# Nanobody variants against a ProQ/FinO domain-containing protein

The target was a ProQ/FinO domain-containing protein: MGRKTRSNRYKKIIQALSDRYPAAFSLTPYKVLPLHDGIYDEIFHDLGRIPPEYKKRIAFAVWWHRNRTSYLRAIAFGEHYRNLAGNRLERPSVESMRQARDELIRRGEWSKRMEKLHKVNTGRKNAANR

The starting nanobody, numbered sequentially along its chain, was: QVQLQESGGGLVQPGGSLRLSCAASGFTFALQSMSWVRQAPGEGREWVSSIYARGSSTYYDDSVKGRFTIARDNVKNTLYLLMDSLKSDDTAVYYCTTGLIFGGIFIVFAVWGQGTQVTVSS

Here is the predicted structure of the unmutated complex.
Amino acid sequence: MGRKTRSNRYKKIIQALSDRYPAAFSLTPYKVLPLHDGIYDEIFHDLGRIPPEYKKRIAFAVWWHRNRTSYLRAIAFGEHYRNLAGNRLERPSVESMRQARDELIRRGEWSKRMEKLHKVNTGRKNAANR
Amino acid sequence: QVQLQESGGGLVQPGGSLRLSCAASGFTFALQSMSWVRQAPGEGREWVSSIYARGSSTYYDDSVKGRFTIARDNVKNTLYLLMDSLKSDDTAVYYCTTGLIFGGIFIVFAVWGQGTQVTVSS
Repeated sequence: MGRKTRSNRYKKIIQALSDRYPAAFSLTPYKVLPLHDGIYDEIFHDLGRIPPEYKKRIAFAVWWHRNRTSYLRAIAFGEHYRNLAGNRLERPSVESMRQARDELIRRGEWSKRMEKLHKVNTGRKNAANR
Repeated sequence: QVQLQESGGGLVQPGGSLRLSCAASGFTFALQSMSWVRQAPGEGREWVSSIYARGSSTYYDDSVKGRFTIARDNVKNTLYLLMDSLKSDDTAVYYCTTGLIFGGIFIVFAVWGQGTQVTVSS
């Protein structure tokens, strides 16, 4: 299966997730938010019994979503993790923010303005750890 | 170019301990769930343990629960498996991988390492 065809399938699944869980999922880049580690468990608990092949498709789509440039941007700027209901949880660690930045740099998706904001938000994260 | 390199295997007596390491590079390790998988001679690959990206949750196969501990260092990009009370049945090649278990299903999202041999003397 080609990259373009797989991406289109993942987008359809993320759109369906955003329709059901609009507080946690969006295809719109500036609305993308970090998802807490337990998001898979929450989704499958809420959906109930579903065929294993469909669980796999959802899992790959969510993994794809977490690797989008917009998702990495949200991590790099220290946006709060969300659970499925959209509640704000902790912010990403400074190391997670830095690794997201490094990957965005590798993709050619990082600017001087983003670097300034990243430094401010990394400094804010350190102060908030009080 | 995602790279995973396991180390720390060796020969150990029953009841002994080992610490496996997996050095990761070429990807956002701190953002990925990670897993250990093992393969005994002539057997298929068997999921052992998983850890979420932030280390918030850990999961273990019933056969290793209470004996093995998965851990990660997101600064050093290293995954660990601390193995205590080793048994002959634990003899296998151990691999680290990007993957996650949920709802009884283990899924590998990307690449495997080359593995490290653990041998528990009979």

All structures and binding effects here were computed rather than measured, and would need experiments to confirm them.

## The three loops and their footprint

When T28V/I107Y went into the binder in trial 1, predicted affinity fell. In CDR1, V28 kept the threonine's contact with target E103 and added L72. In CDR3, I107 had rested against target K56 and F60, whereas the tyrosine only grazed K56. The nanobody shifted, bringing its Q32 and T98 onto target W63 but losing the backbone hydrogen bonds from F29 and A30 to target Q99 and the packing of L31 on target S96. Either mutation could have caused this, and the starting design remained the incumbent.

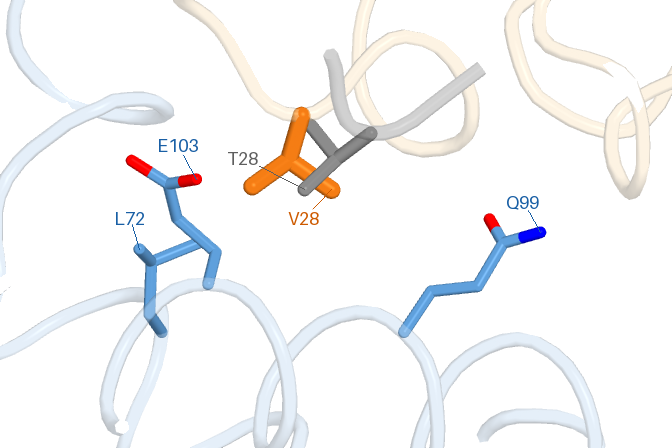
T28V is shown with target L72, Q99 and E103, the old side chain in gray, the new one in orange and the target residues in blue. Throughout, dashed lines are the polar contacts of just the one model drawn; some don't hold up in repeat predictions, and the text doesn't count them.

The thing to know about F27E/I107Q, in trial 2, is that it greatly weakened the predicted interaction. Binder F27 had only brushed target Q99, while I107 had lain against target K56 and F60. The variant could not be placed reliably, so I can only suggest that polar replacements cost it a hydrophobic contact, the internal support of CDR1, or both.

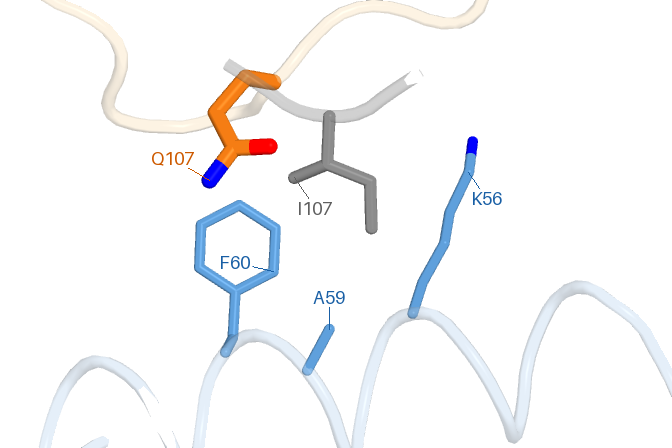
I107Q is laid onto the earlier design's pose, beside target K56, A59 and F60.

Here's my read on R54Y in trial 3: probably a large loss in predicted affinity. This CDR2 arginine had packed against target D37 and Y81, hydrogen-bonded to D37 through its backbone and formed a salt bridge with E90. With tyrosine, no convincing binding mode emerged. Since this was a single mutation, position 54 clearly mattered, plausibly because a positive charge suited its acidic surroundings.

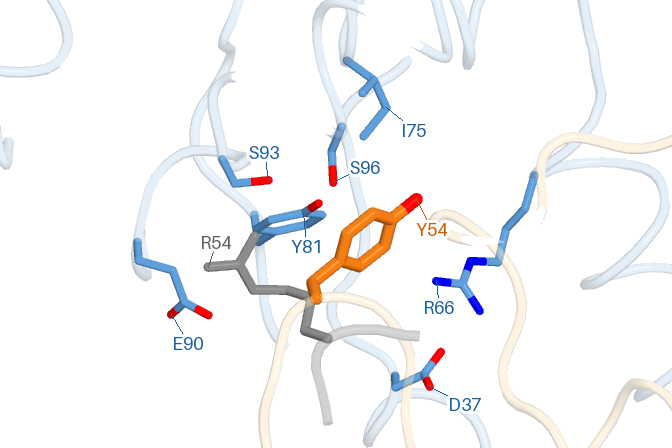
R54Y is shown with target D37, R66, I75, Y81, E90, S93 and S96.

With L31Q/F109W in the binder, in trial 4, computed affinity dropped. L31 had touched target S96; Q31 instead met target Y71 and I75 and made a backbone hydrogen bond to R66. W109 kept the phenylalanine's contacts with target F60 and W63 but lost A59. Binder T28 left target E103 to bond with N67 and pack against L72, and binder F29 and A30 again lost their bonds to target Q99. The new contacts apparently did not repay those given up.

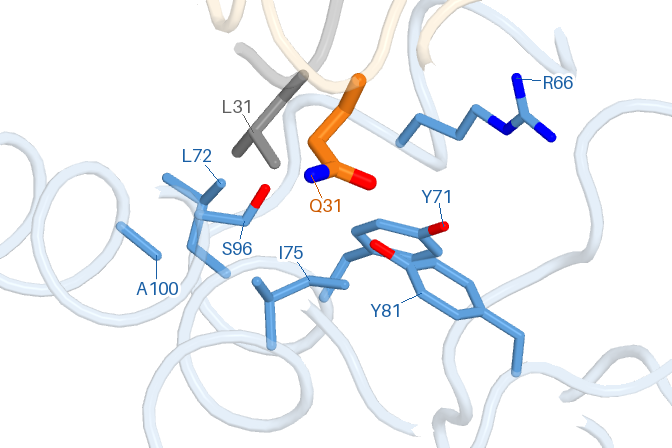
L31Q is shown with target R66, Y71, L72, I75, Y81, S96 and A100.

The point about S56R/I107R, in trial 5, is that it severely weakened the modelled interaction. Binder S56 had made only glancing contact with target D37, and I107 had sat on target K56 and F60. The variant had no dependable pose. An arginine beside the target's lysine may have been repelled, though I could not separate that from the mutation at 56.

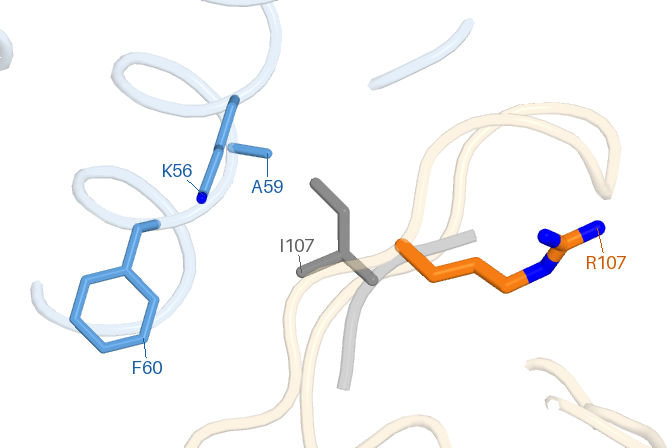
I107R is shown with target K56, A59 and F60.

My read on F27S/F109Y in trial 6 was a probable steep loss in computed affinity. Binder F27 had scarcely reached target Q99, but F109 had nestled against target A59, F60 and W63, where an added hydroxyl could be costly to bury. That stayed a guess, because the variant gave no trustworthy complex.

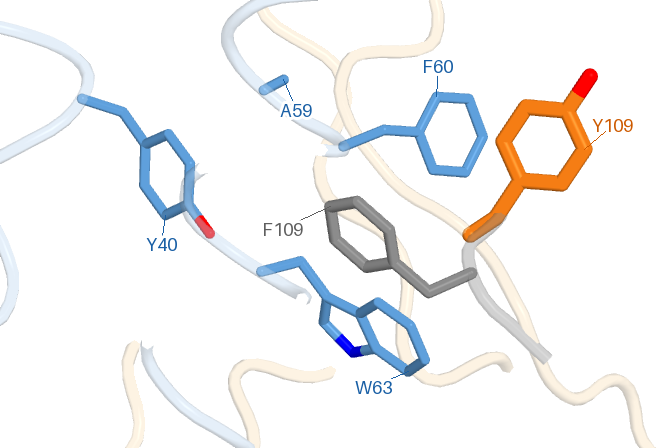
F109Y is shown with target Y40, A59, F60 and W63.

Putting A53V/R54G into the binder in trial 7 sent predicted affinity far down. A53 had hardly touched target D37, and V53 made a backbone hydrogen bond to it. G54 kept its own backbone bond there but lost the arginine's packing on target D37 and Y81 and the salt bridge to E90. Binder Y52 also let go of target G38 and D41. As with R54Y, I suspected the missing basic side chain.

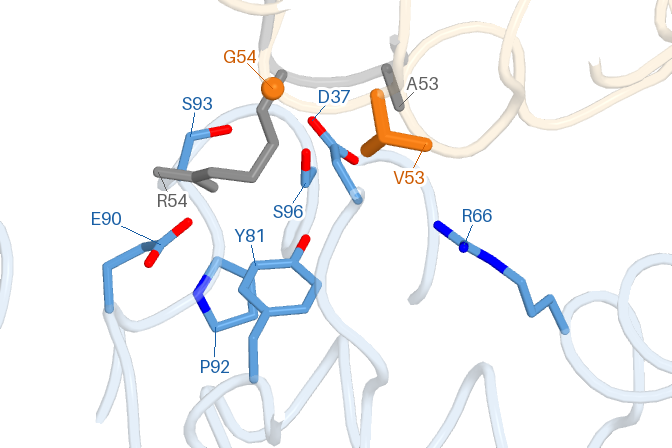
A53V and R54G are shown with target D37, R66, Y81, E90, P92, S93 and S96.

## CDR3 and the target's aromatic surface

The thing to know about F102L/V108D, in trial 8, is that it strengthened the predicted interaction, and both mutations passed into a new incumbent. L102 kept the phenylalanine's packing on target Y40 and F44 but dropped A59. D108, like the valine, only skimmed target F60. Elsewhere, binder Q32 gained a hydrogen bond to target N67. That bond may have helped, but the contacts at the mutated positions did not explain the gain.

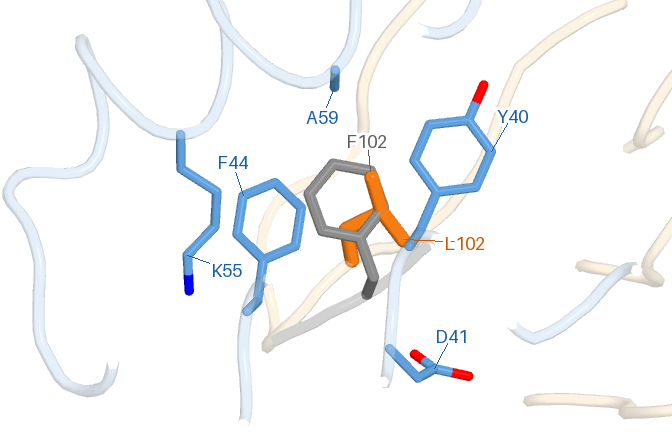
F102L is shown with target Y40, D41, F44, K55 and A59.

I read S56A/F109V, in trial 9, as probably a major loss in modelled affinity. In the new incumbent, S56 hydrogen-bonded to target D37, and F109 lay against target F60 and W63. No reliable pose remained. Alanine removed a hydroxyl and valine removed a broad aromatic face, and either loss might have been enough.

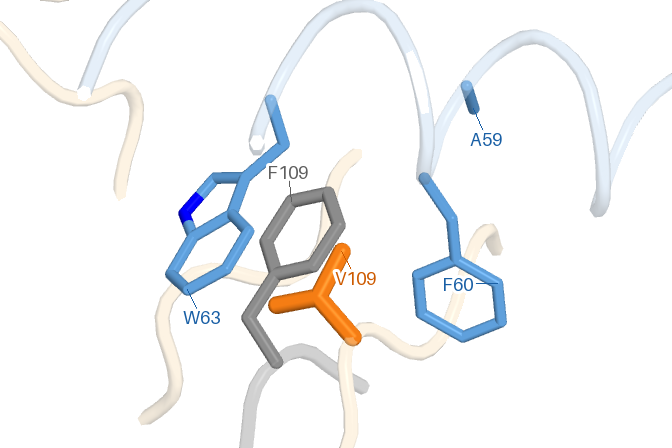
F109V is shown with target A59, F60 and W63.

When D108L alone went into the binder in trial 10, predicted affinity fell sharply. The aspartate had hardly met target F60, yet the leucine variant could not be positioned with any certainty. Direct contacts offered no explanation. Perhaps a charged residue here favored a useful CDR3 shape more than leucine or valine did, which would also fit trial 8.

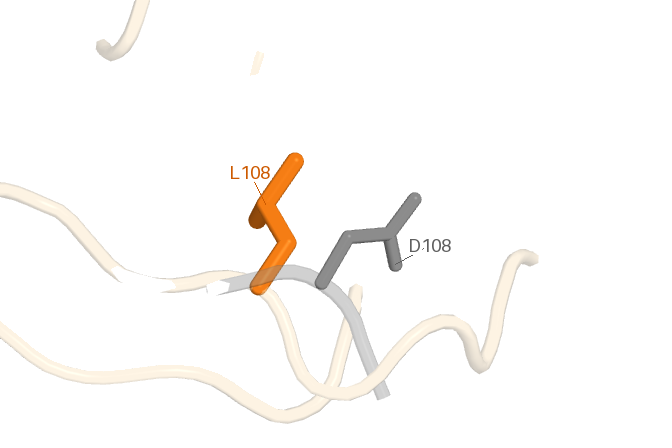
D108L is shown with no target residue close enough to be drawn.

What mattered about Q32L/F109L, in trial 11, was that it greatly weakened the computed interaction. Leucine could not reproduce the side-chain hydrogen bond from binder Q32 to target N67, nor the aromatic packing of F109 on target F60 and W63. Without a credible structure for the variant, I could not apportion the loss.

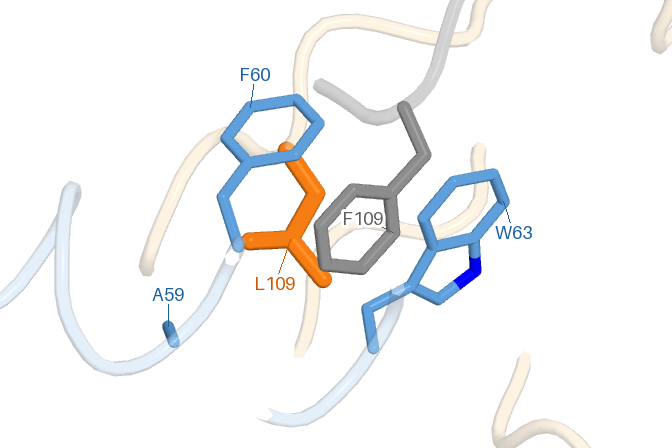
F109L is shown with target A59, F60 and W63.

## Around the target's D37 loop and R66

Here's my read on A53W in trial 12: probably a gain in predicted affinity, and it joined the incumbent. Where alanine had only grazed target D37, tryptophan packed against H36, D37, Y40 and R66 and hydrogen-bonded to the backbone of L35. Binder L31 gained a backbone bond to target R66 and contact with I75, and binder R54 reached target H36, although Y52 lost its bond to target D41. The indole seemed to fill unused space while offering its NH to the target backbone.

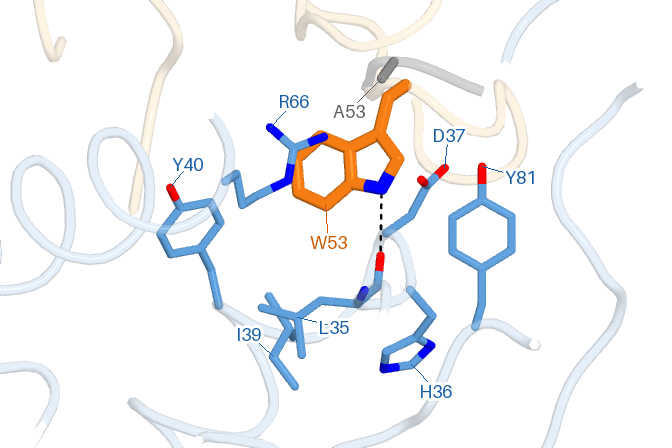
A53W is shown with target L35, H36, D37, I39, Y40, R66 and Y81.

Once W53P was put into the binder in trial 13, computed affinity fell a long way. Of the tryptophan's contacts, proline retained only target D37. Binder Y52 recovered its bond to target D41, but L31 and S57 lost backbone bonds to target R66 and D37 respectively, and R54 came off target H36. This largely reversed the previous changes, suggesting that the large ring also helped seat its neighbors.

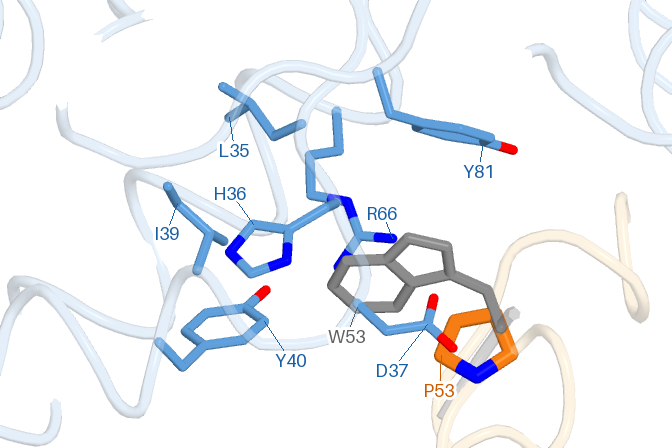
W53P is shown with target L35, H36, D37, I39, Y40, R66 and Y81.

The thing to know about W53R/I105M, in trial 14, is that it badly weakened the predicted interaction. W53 had fitted between the target's D37 loop and R66, and I105 in CDR3 had rested on target P52, K55 and K56. The variant's placement was uncertain. Arginine may have been unwelcome next to target R66, but the flexible methionine could also have contributed.

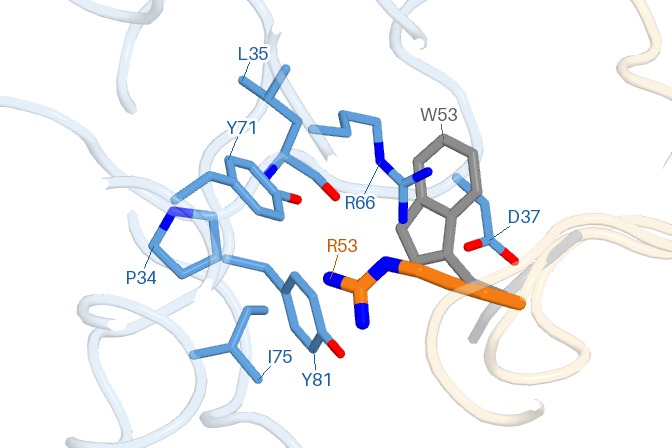
W53R is laid onto the earlier design's pose, with target P34, L35, D37, R66, Y71, I75 and Y81.

My read on F29N/L31W in trial 15 was a probable heavy loss in modelled affinity. Binder F29 had bonded through its backbone to target Q99, while L31 had bonded to target R66 and tucked against I75, S96 and A100. No well-defined complex resulted. Tryptophan may have been too bulky there, or CDR1 may have needed F29 to hold its shape.

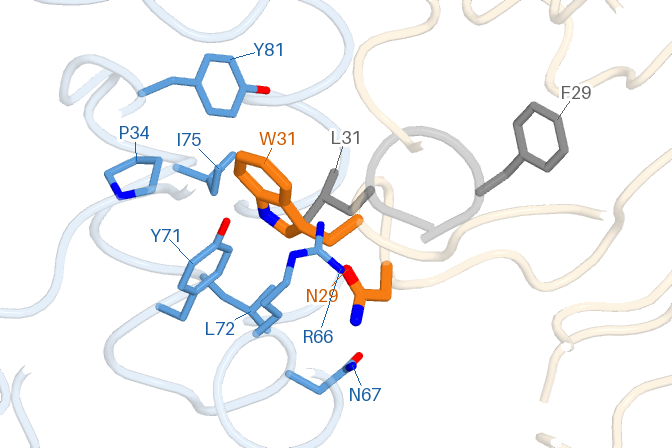
F29N and L31W are laid onto the earlier design's pose, with target P34, R66, N67, Y71, L72, I75 and Y81.

When R54K/L102F went into the binder in trial 16, predicted affinity rose, and this variant became the incumbent. Lysine preserved the arginine's contacts with target H36, D37 and Y81 and its salt bridge to E90. L102 had by then been touching target Y40, F44 and A59; the restored phenylalanine exchanged A59 for K55 and I58. Binder G103 gained a backbone bond to target K55, and W53 added one to target D37 along with packing on I39. Both loops appeared better seated, though neither mutation could be credited alone.

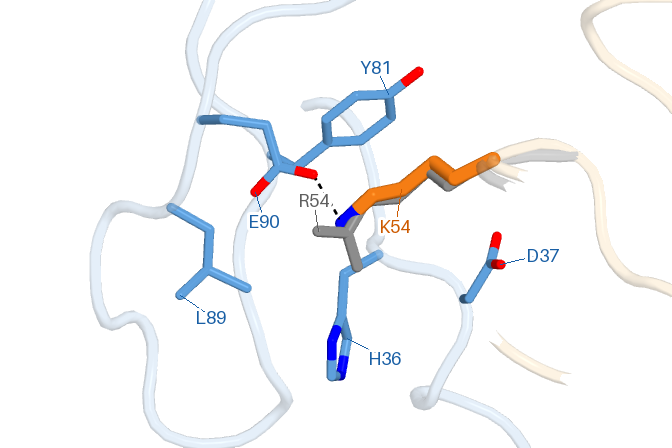
R54K is shown with target H36, D37, Y81, L89 and E90.

The point about S56T, in trial 17, is that it left the computed interaction about where it was, so the incumbent kept its serine. Both residues hydrogen-bonded to target D37 through backbone and side chain. The hydroxyl was preserved, and the extra methyl group apparently added little.

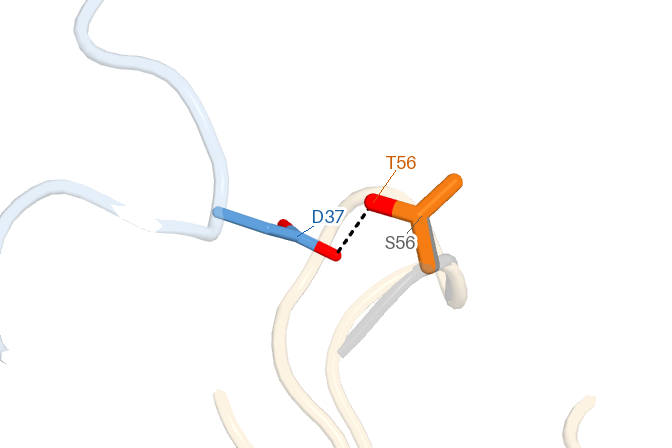
S56T is shown with target D37.

## The whole interface

The best design came from trial 16 and was predicted to bind far better than the start. With position 102 back at phenylalanine, its net mutations were A53W/R54K/V108D, and its interface was modelled with confidence.

Its sequence was: QVQLQESGGGLVQPGGSLRLSCAASGFTFALQSMSWVRQAPGEGREWVSSIYWKGSSTYYDDSVKGRFTIARDNVKNTLYLLMDSLKSDDTAVYYCTTGLIFGGIFIDFAVWGQGTQVTVSS

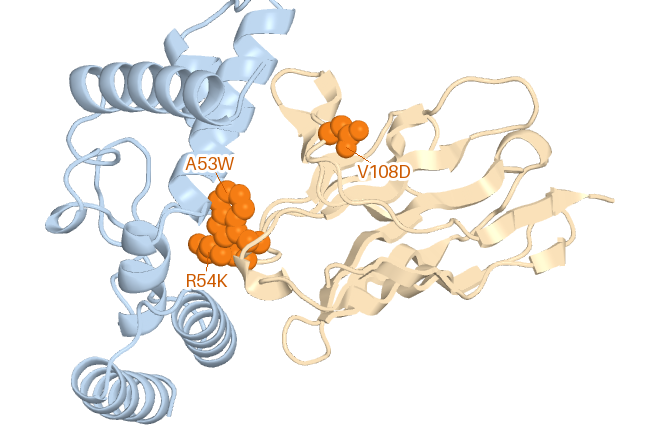
The final complex is shown with the target in pale blue, the binder in pale orange and the side chains that differ from the start as orange spheres.

The predictions favored a CDR2 wrapped around target D37. That meant tryptophan at binder position 53, a positive side chain at 54 to pair with target E90, and a small hydroxyl-bearing residue at 56, where serine and threonine served about equally. Binder Y59 added a hydrogen bond to target D41.

In CDR3 they favored hydrophobic side chains: L100 and F102 at target Y40, with F102 also on target F44, I105 near target P52, and I107 and F109 across target A59 and F60, with F109 reaching target W63. Position 108 was the exception, preferring aspartate to leucine despite making almost no contact. In CDR1 they favored leucine at 31, glutamine at 32 to bond with target N67, and a loop shape that kept the backbone of 29 and 30 on target Q99.

The clearest things to avoid in the binder, judging by single mutations, were proline at 53, tyrosine at 54 and leucine at 108. Every variant that replaced F27, I107 or F109 also had weaker predicted binding, so I would keep those residues, remembering that each was only ever changed alongside another.